Researcher: The target is a putative nickel-responsive regulator from Archaea, possibly just one domain of it: MPIISLSISEKLLQRFDDAIMDRGYSSRSEAFREAIRDYLVEYDWSDELGEEIISVITVIYDKKLPGNVLTEINHKFEDIVKMLTHLHLDEENCLEIFVTKGKGKRIKELIQAIEPIKGVKRVGFLNELCEI

The starting design is a 67-residue minibinder: NEEEREERLEEIAAYFFILLRLARRYARRAGDPEDDAIVEALKFMMKKLRKKLRDNGIDVDDDPKLQ

Structure prediction before any mutation:
Amino acid sequence: MPIISLSISEKLLQRFDDAIMDRGYSSRSEAFREAIRDYLVEYDWSDELGEEIISVITVIYDKKLPGNVLTEINHKFEDIVKMLTHLHLDEENCLEIFVTKGKGKRIKELIQAIEPIKGVKRVGFLNELCEI
Amino acid sequence: NEEEREERLEEIAAYFFILLRLARRYARRAGDPEDDAIVEALKFMMKKLRKKLRDNGIDVDDDPKLQ
Repeated sequence: MPIISLSISEKLLQRFDDAIMDRGYSSRSEAFREAIRDYLVEYDWSDELGEEIISVITVIYDKKLPGNVLTEINHKFEDIVKMLTHLHLDEENCLEIFVTKGKGKRIKELIQAIEPIKGVKRVGFLNELCEI
Repeated sequence: NEEEREERLEEIAAYFFILLRLARRYARRAGDPEDDAIVEALKFMMKKLRKKLRDNGIDVDDDPKLQ
């Protein structure tokens, strides 16, 4: 595992240390590695020629949404959907989680297919590198 | 065949560790009340993957900070 040295302004480092403590990281190195991964995954997400990424897409929706709507979307995007799970959040809402692997453009198409569906209340996602 | 089985187990292990990293990231986020439900859902998926791996002779370590 390589060791690197960085020159960082005192003010920038202090703000980083404060955020590390606030978020419960165990070390600067842990936080920094996660920051590098975040930078790289954003690069791949934004660049049409970027590498494939993993995206965990979270969908909160009205329980009355017809069951076949999300099933049809899953089938249309089966090339990228690797895992799917469903949870009841409360009396009115369900949570669906799509674990996907693919190019950022293709994953964005899935998100864009879900967002306009009547009954969908929230769509979120968090991206991660496939391997490093 | 055995090659396909080994590839599936390797993929399951990779997804387990990816879900672990994402659960840690969600657990660190502030100000979103639905993040707790998402973390619990990710932990549930991880538990199922860990069981499948263990049933096939593969042990994986959890992050004690997520316990």

Modeller: All structures and binding outcomes here are computed, not measured.

Researcher: The first candidate combines R21->H and R25->N in the binder's first helix with M45->N in its second. What happens?

Modeller: Predicted affinity falls sharply. In the starting design, both arginines form salt bridges to target E128, R25 also pairs with target D38, and M45 rests against target M83 and T85. The candidate has no reliable docked position, so its contacts are unknown. Losing charged and hydrophobic contacts together may be too much, but no single mutation can be blamed.

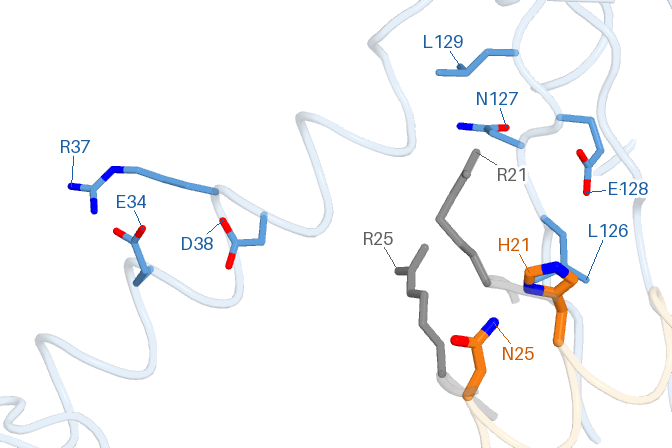
R21->H and R25->N near target E34, R37, D38 and E128, with old side chains gray, new ones orange and target residues blue. Only one of the repeated predictions is pictured each time, with dashes for its possible hydrogen bonds; some don't hold up in repeat predictions, and the text doesn't count them.

Researcher: What about A14->N, in the first helix?

Modeller: It is predicted to bind more tightly. Alanine has no consistent partner, whereas asparagine hydrogen-bonds to the backbone of target C130, and binder I18 now touches C130 too. The amide probably helps secure the loop at the target's end. This becomes the working design.

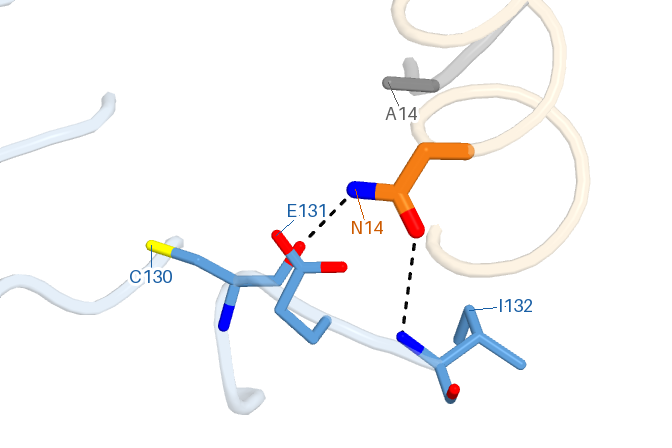
A14->N beside target C130, E131 and I132.

Researcher: And E34->V, in the binder's second helix?

Modeller: Predicted affinity rises, and the mutation is kept. The glutamate lies against target I60 and R122, forming a salt bridge with the latter. Valine gives up the bridge but touches both residues, while binder R21 loses a salt bridge to the target's own E34. A nonpolar group beside I60 seems to be worth more than the charge pairing.

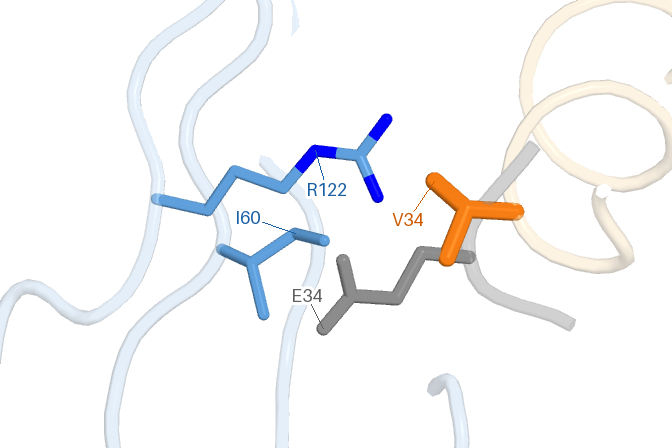
E34->V with target I60 and R122.

Researcher: Does E7->A, early in the first helix, make a difference?

Modeller: Predicted affinity is essentially unchanged. Neither residue makes lasting contact with the target, which probably explains the indifference. The working design retains E7.

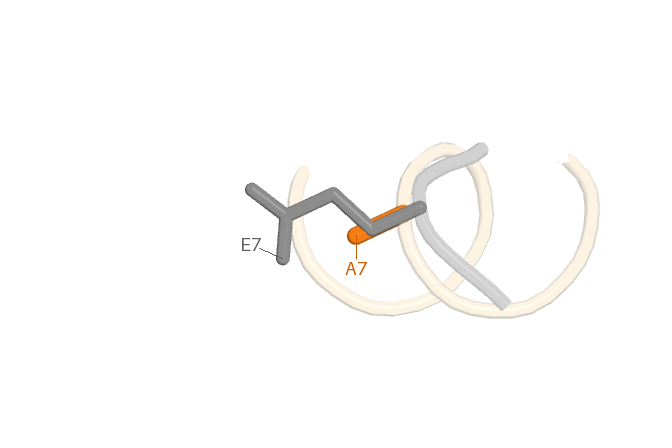
E7->A, with no target residue close enough to draw.

Researcher: How does M45->H fare?

Modeller: This candidate is predicted to bind more weakly. Methionine spans target M83, T85 and V99. Histidine stays against M83 and hydrogen-bonds to T85, but misses V99. Binder V34 also loses touch with target R122, and binder A41 with target L87. In this setting, the hydrogen bond apparently fails to repay the lost packing, so M45 stays.

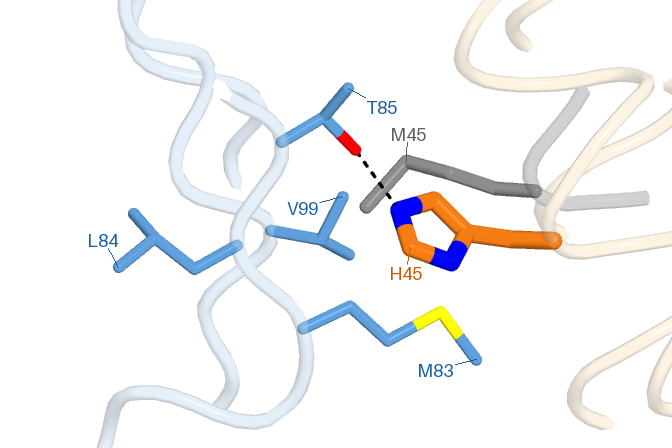
M45->H against target M83, T85 and V99.

Researcher: What does R25->A do?

Modeller: It leaves predicted affinity about level. Arginine has salt bridges to target D38 and E128, a hydrogen bond to the N127 backbone and contact with L126, while alanine only grazes L126. Binder R28 also loses its hold on target Y25, E30 and E34, although binder R21 regains its bridge to E34. The contacts don't explain why so much loss costs so little. The working design keeps R25.

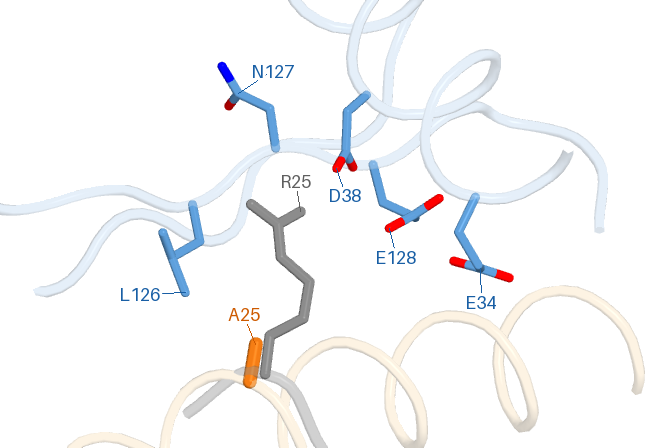
R25->A near target D38, L126, N127 and E128.

Researcher: And if we take N14->D?

Modeller: Predicted affinity falls, so N14 remains. Asparagine hydrogen-bonds to the target's C130 backbone and touches I132. Aspartate does neither and puts a negative charge near target E131, while binder R28 loses its bridge to target E30. The two side chains are similar in shape, so repulsion and the missing hydrogen-bond donor are the likely causes.

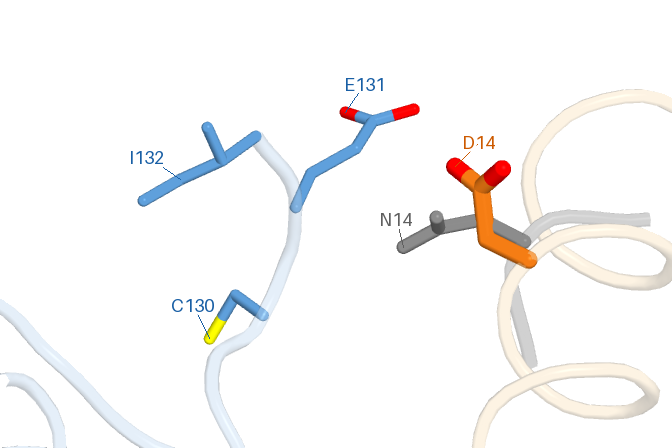
N14->D beside target C130, E131 and I132.

Researcher: What comes of Y15->Q, one position along?

Modeller: Binding is predicted to weaken, and Y15 stays. The tyrosine lies across target I54, K82 and M83, whereas glutamine finds no steady partner. Binder Y26 gains contact with target V56, but binder N14, I18 and A41 lose their links to target C130, E128 and L87, respectively. The broad ring probably helps seat the helix as a slim, polar chain cannot.

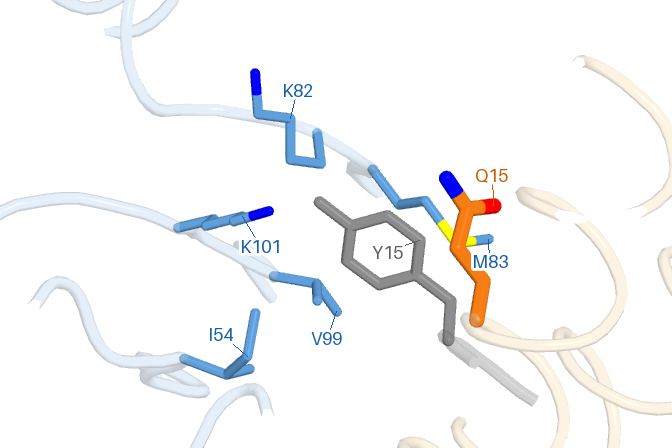
Y15->Q near target I54, K82 and M83.

Researcher: How about F44->L, in the second helix?

Modeller: There is no appreciable change in predicted affinity. Phenylalanine only brushes target T85, and leucine only brushes target L87, so this position seems peripheral. F44 is retained.

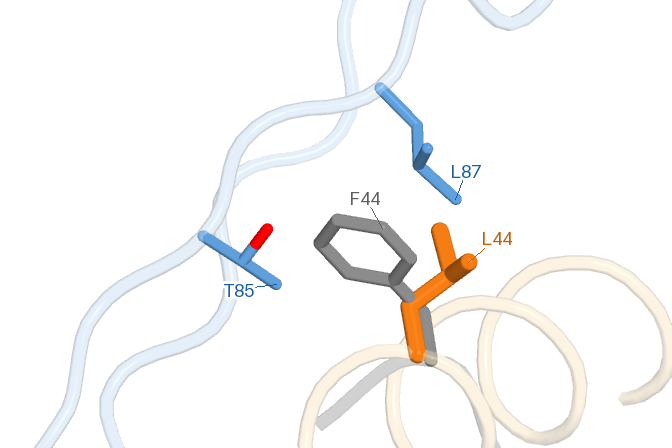
F44->L near target T85 and L87.

Researcher: What happens with R21->Y on its own?

Modeller: The candidate is predicted to bind more weakly and is set aside. Arginine forms a salt bridge with target E128, despite lying against the like-charged R37. Tyrosine touches both, and also contacts and hydrogen-bonds to target E34. That looks like a fair exchange, so the result suggests that the charge pairing with E128 matters more than the added contact.

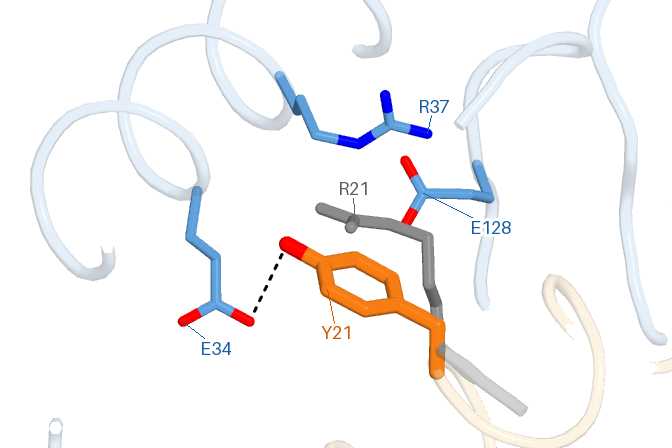
R21->Y among target E34, R37 and E128.

Researcher: And R29->Y, at the end of the first helix?

Modeller: Predicted affinity drops steeply, so R29 stays. The arginine sits near the like-charged target R122, yet replacing it shifts the binder's placement, leaving tyrosine skimming target L12 and R15. Binder I18 and L19 now reach target V56, and binder R28 hydrogen-bonds to R15, but binder N14, F17 and I18 let go of target C130 and I132. Releasing that loop may account for the drop, though the contacts don't show why the binder moves.

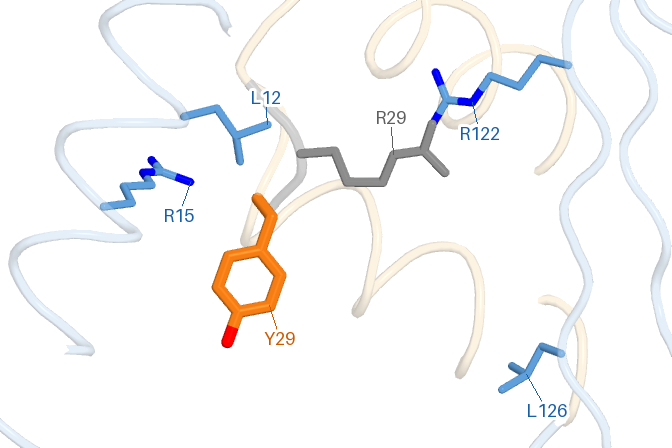
R29->Y with target L12, R15, R122 and L126.

Researcher: What about I38->V, in the second helix?

Modeller: This one is predicted to bind more tightly and becomes the working design. Isoleucine touches target T58, L95 and I97. Valine keeps T58 and I97, and binder Y26 gains contact with target V56. A slightly smaller hydrophobic side chain may let the helices settle better onto the target's strands.

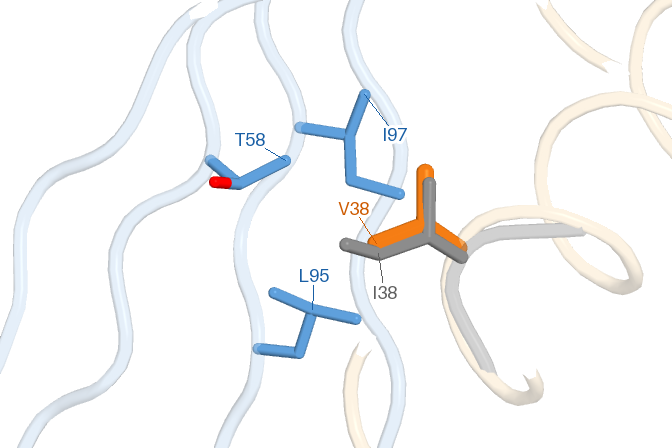
I38->V against target T58, L95 and I97.

Researcher: How does L49->V turn out, farther along that helix?

Modeller: Predicted affinity falls a long way, and L49 is kept. Leucine makes only glancing contact with target M83, and valine has no consistent contact. Binder I18 also loses target E128, and binder V38 loses target T58. So faint a contact hardly explains the drop. Valine favors helices less than leucine does and may disturb the binder's own structure.

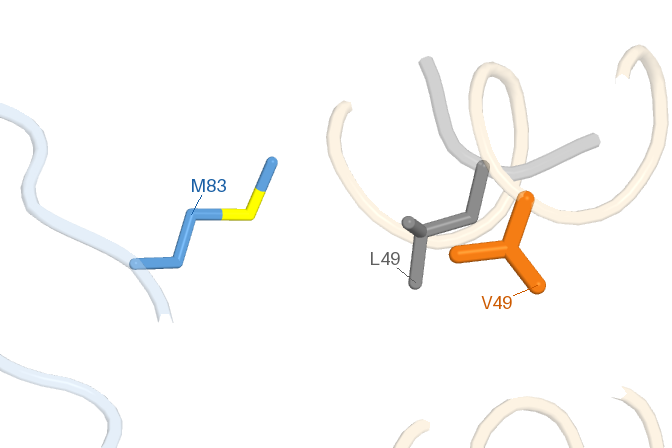
L49->V near target M83.

Researcher: And Y26->M, back in the first helix?

Modeller: The prediction is for weaker binding, so Y26 stays. Tyrosine covers target V56 and L126, while methionine reaches only L126. Binder R25 and R28 pick up target E34 and R23, respectively, but R25 slips off L126 and binder V38 off target I97. A wide, rigid ring probably fills this hydrophobic patch better than a flexible chain.

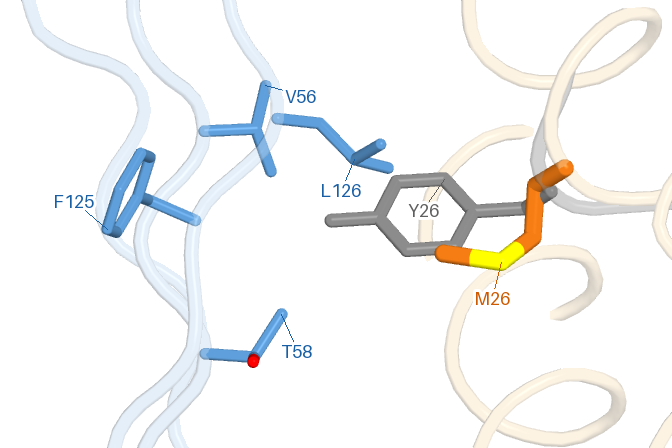
Y26->M with target V56, T58, F125 and L126.

Researcher: What is the effect of D32->L, in the loop between the binder's helices?

Modeller: It is predicted to bind far more weakly and is dropped. Aspartate forms a salt bridge with target R122, which leucine cannot do, and the candidate has no dependable binding arrangement to inspect. Aspartate often stabilizes turns and helix starts, so the loop's shape may suffer as well.

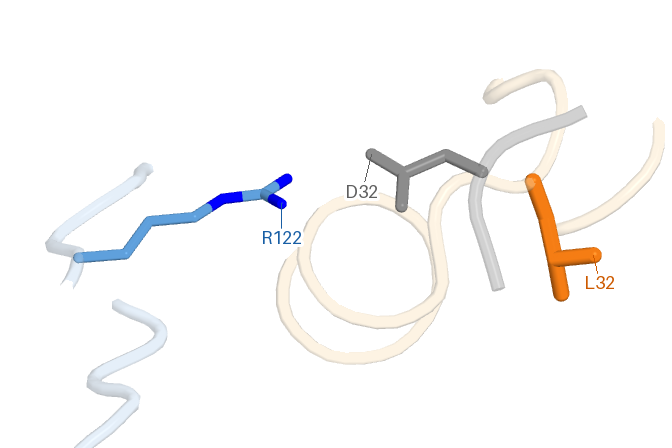
D32->L near target R122, with the variant laid onto the earlier design's pose.

Researcher: What if L19->V, R25->Y and V38->L come together?

Modeller: Predicted affinity plunges, and none is carried forward. In the working design, L19 touches target M83 and V99, R25 pairs with target D38 and E128, and V38 meets target T58 and I97. The candidate's placement is too uncertain to give new contacts. Since alanine is tolerated at 25, lost salt bridges alone seem an unlikely cause. Poor steric fit is plausible, but cannot be pinned on one position.

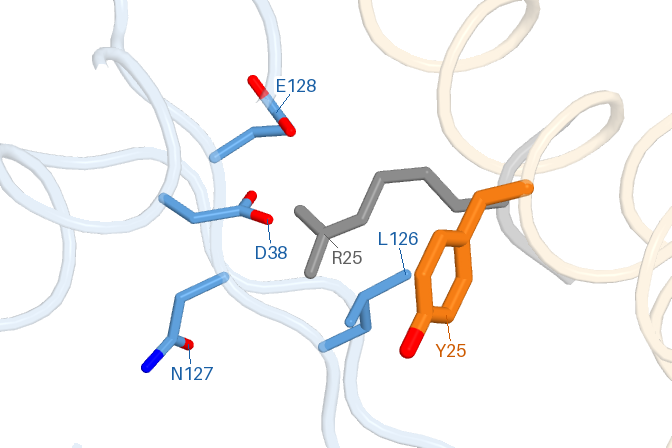
R25->Y near target D38, L126, N127 and E128.

Researcher: And I18->A with M45->H and the loop mutation A30->G?

Modeller: Predicted affinity rises, and all three are kept. I18 lies against target I54, E128 and C130, whereas alanine just brushes I54, E128 and L129. Histidine retains only target M83 of methionine's partners, and position 30 has no steady contact either way. Binder Y15 and L19 lose target M83, and binder F17 loses target I132. In return, binder N14 touches target E131, binder R21 hydrogen-bonds to the target's L129 backbone, and binder V34 reaches target T58.

Less bulk and a more flexible loop may let the binder reseat itself, but no one mutation can take the credit. M45->H alone lowers predicted affinity in an earlier working design, so either its effect depends on context or the other mutations outweigh it.

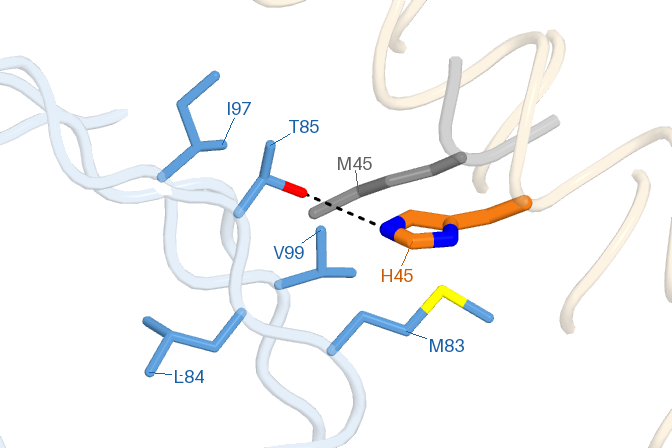
M45->H with target M83, T85, I97 and V99.

Researcher: Which design is best overall?

Modeller: That last candidate, carrying A14->N, I18->A, A30->G, E34->V, I38->V and M45->H. It is predicted to bind much more tightly than the starting design, and its interface is modelled with confidence.

Its sequence is: NEEEREERLEEIANYFFALLRLARRYARRGGDPVDDAVVEALKFHMKKLRKKLRDNGIDVDDDPKLQ

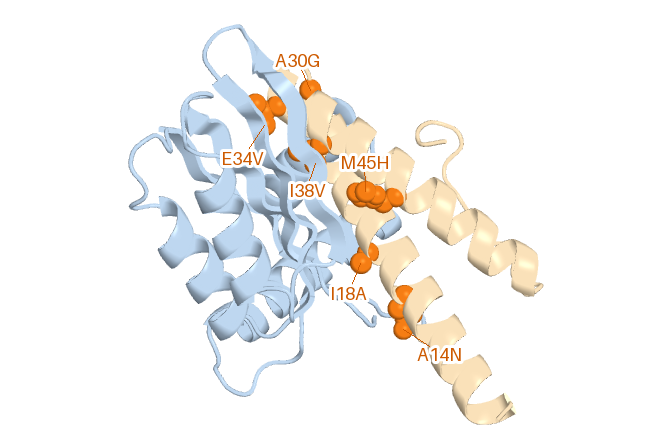
The final complex, with the target pale blue, the binder pale orange and side chains that differ from the start as orange spheres.

Researcher: So what does this target want from a binder?

Modeller: The predictions favor hydrophobic cover for its strands, with polar contacts around the edge. On the first helix, that means tyrosine at 15 against target I54 and K82, and at 26 against target V56 and L126, with L22 between them, though L22 is never varied. On the second, they favor compact valines at 34, against target T58, I60, L89 and L95, and at 38, against target I97.

At the edge, they favor neutral asparagine at 14 beside the target's terminal loop, and arginine at 21 to pair with target E128. Binder R25 and R28 also meet acidic target residues, although R25 appears dispensable, and positions 7 and 44 tolerate the changes tried. A18, G30 and H45 are supported only as a set.

The predictions argue against a negative charge near target E131, giving up either tyrosine ring, and the substitutions R21->Y, R29->Y, D32->L and L49->V. The last three carry large predicted penalties despite modest contacts, so a residue that does little at the interface is not necessarily free to change.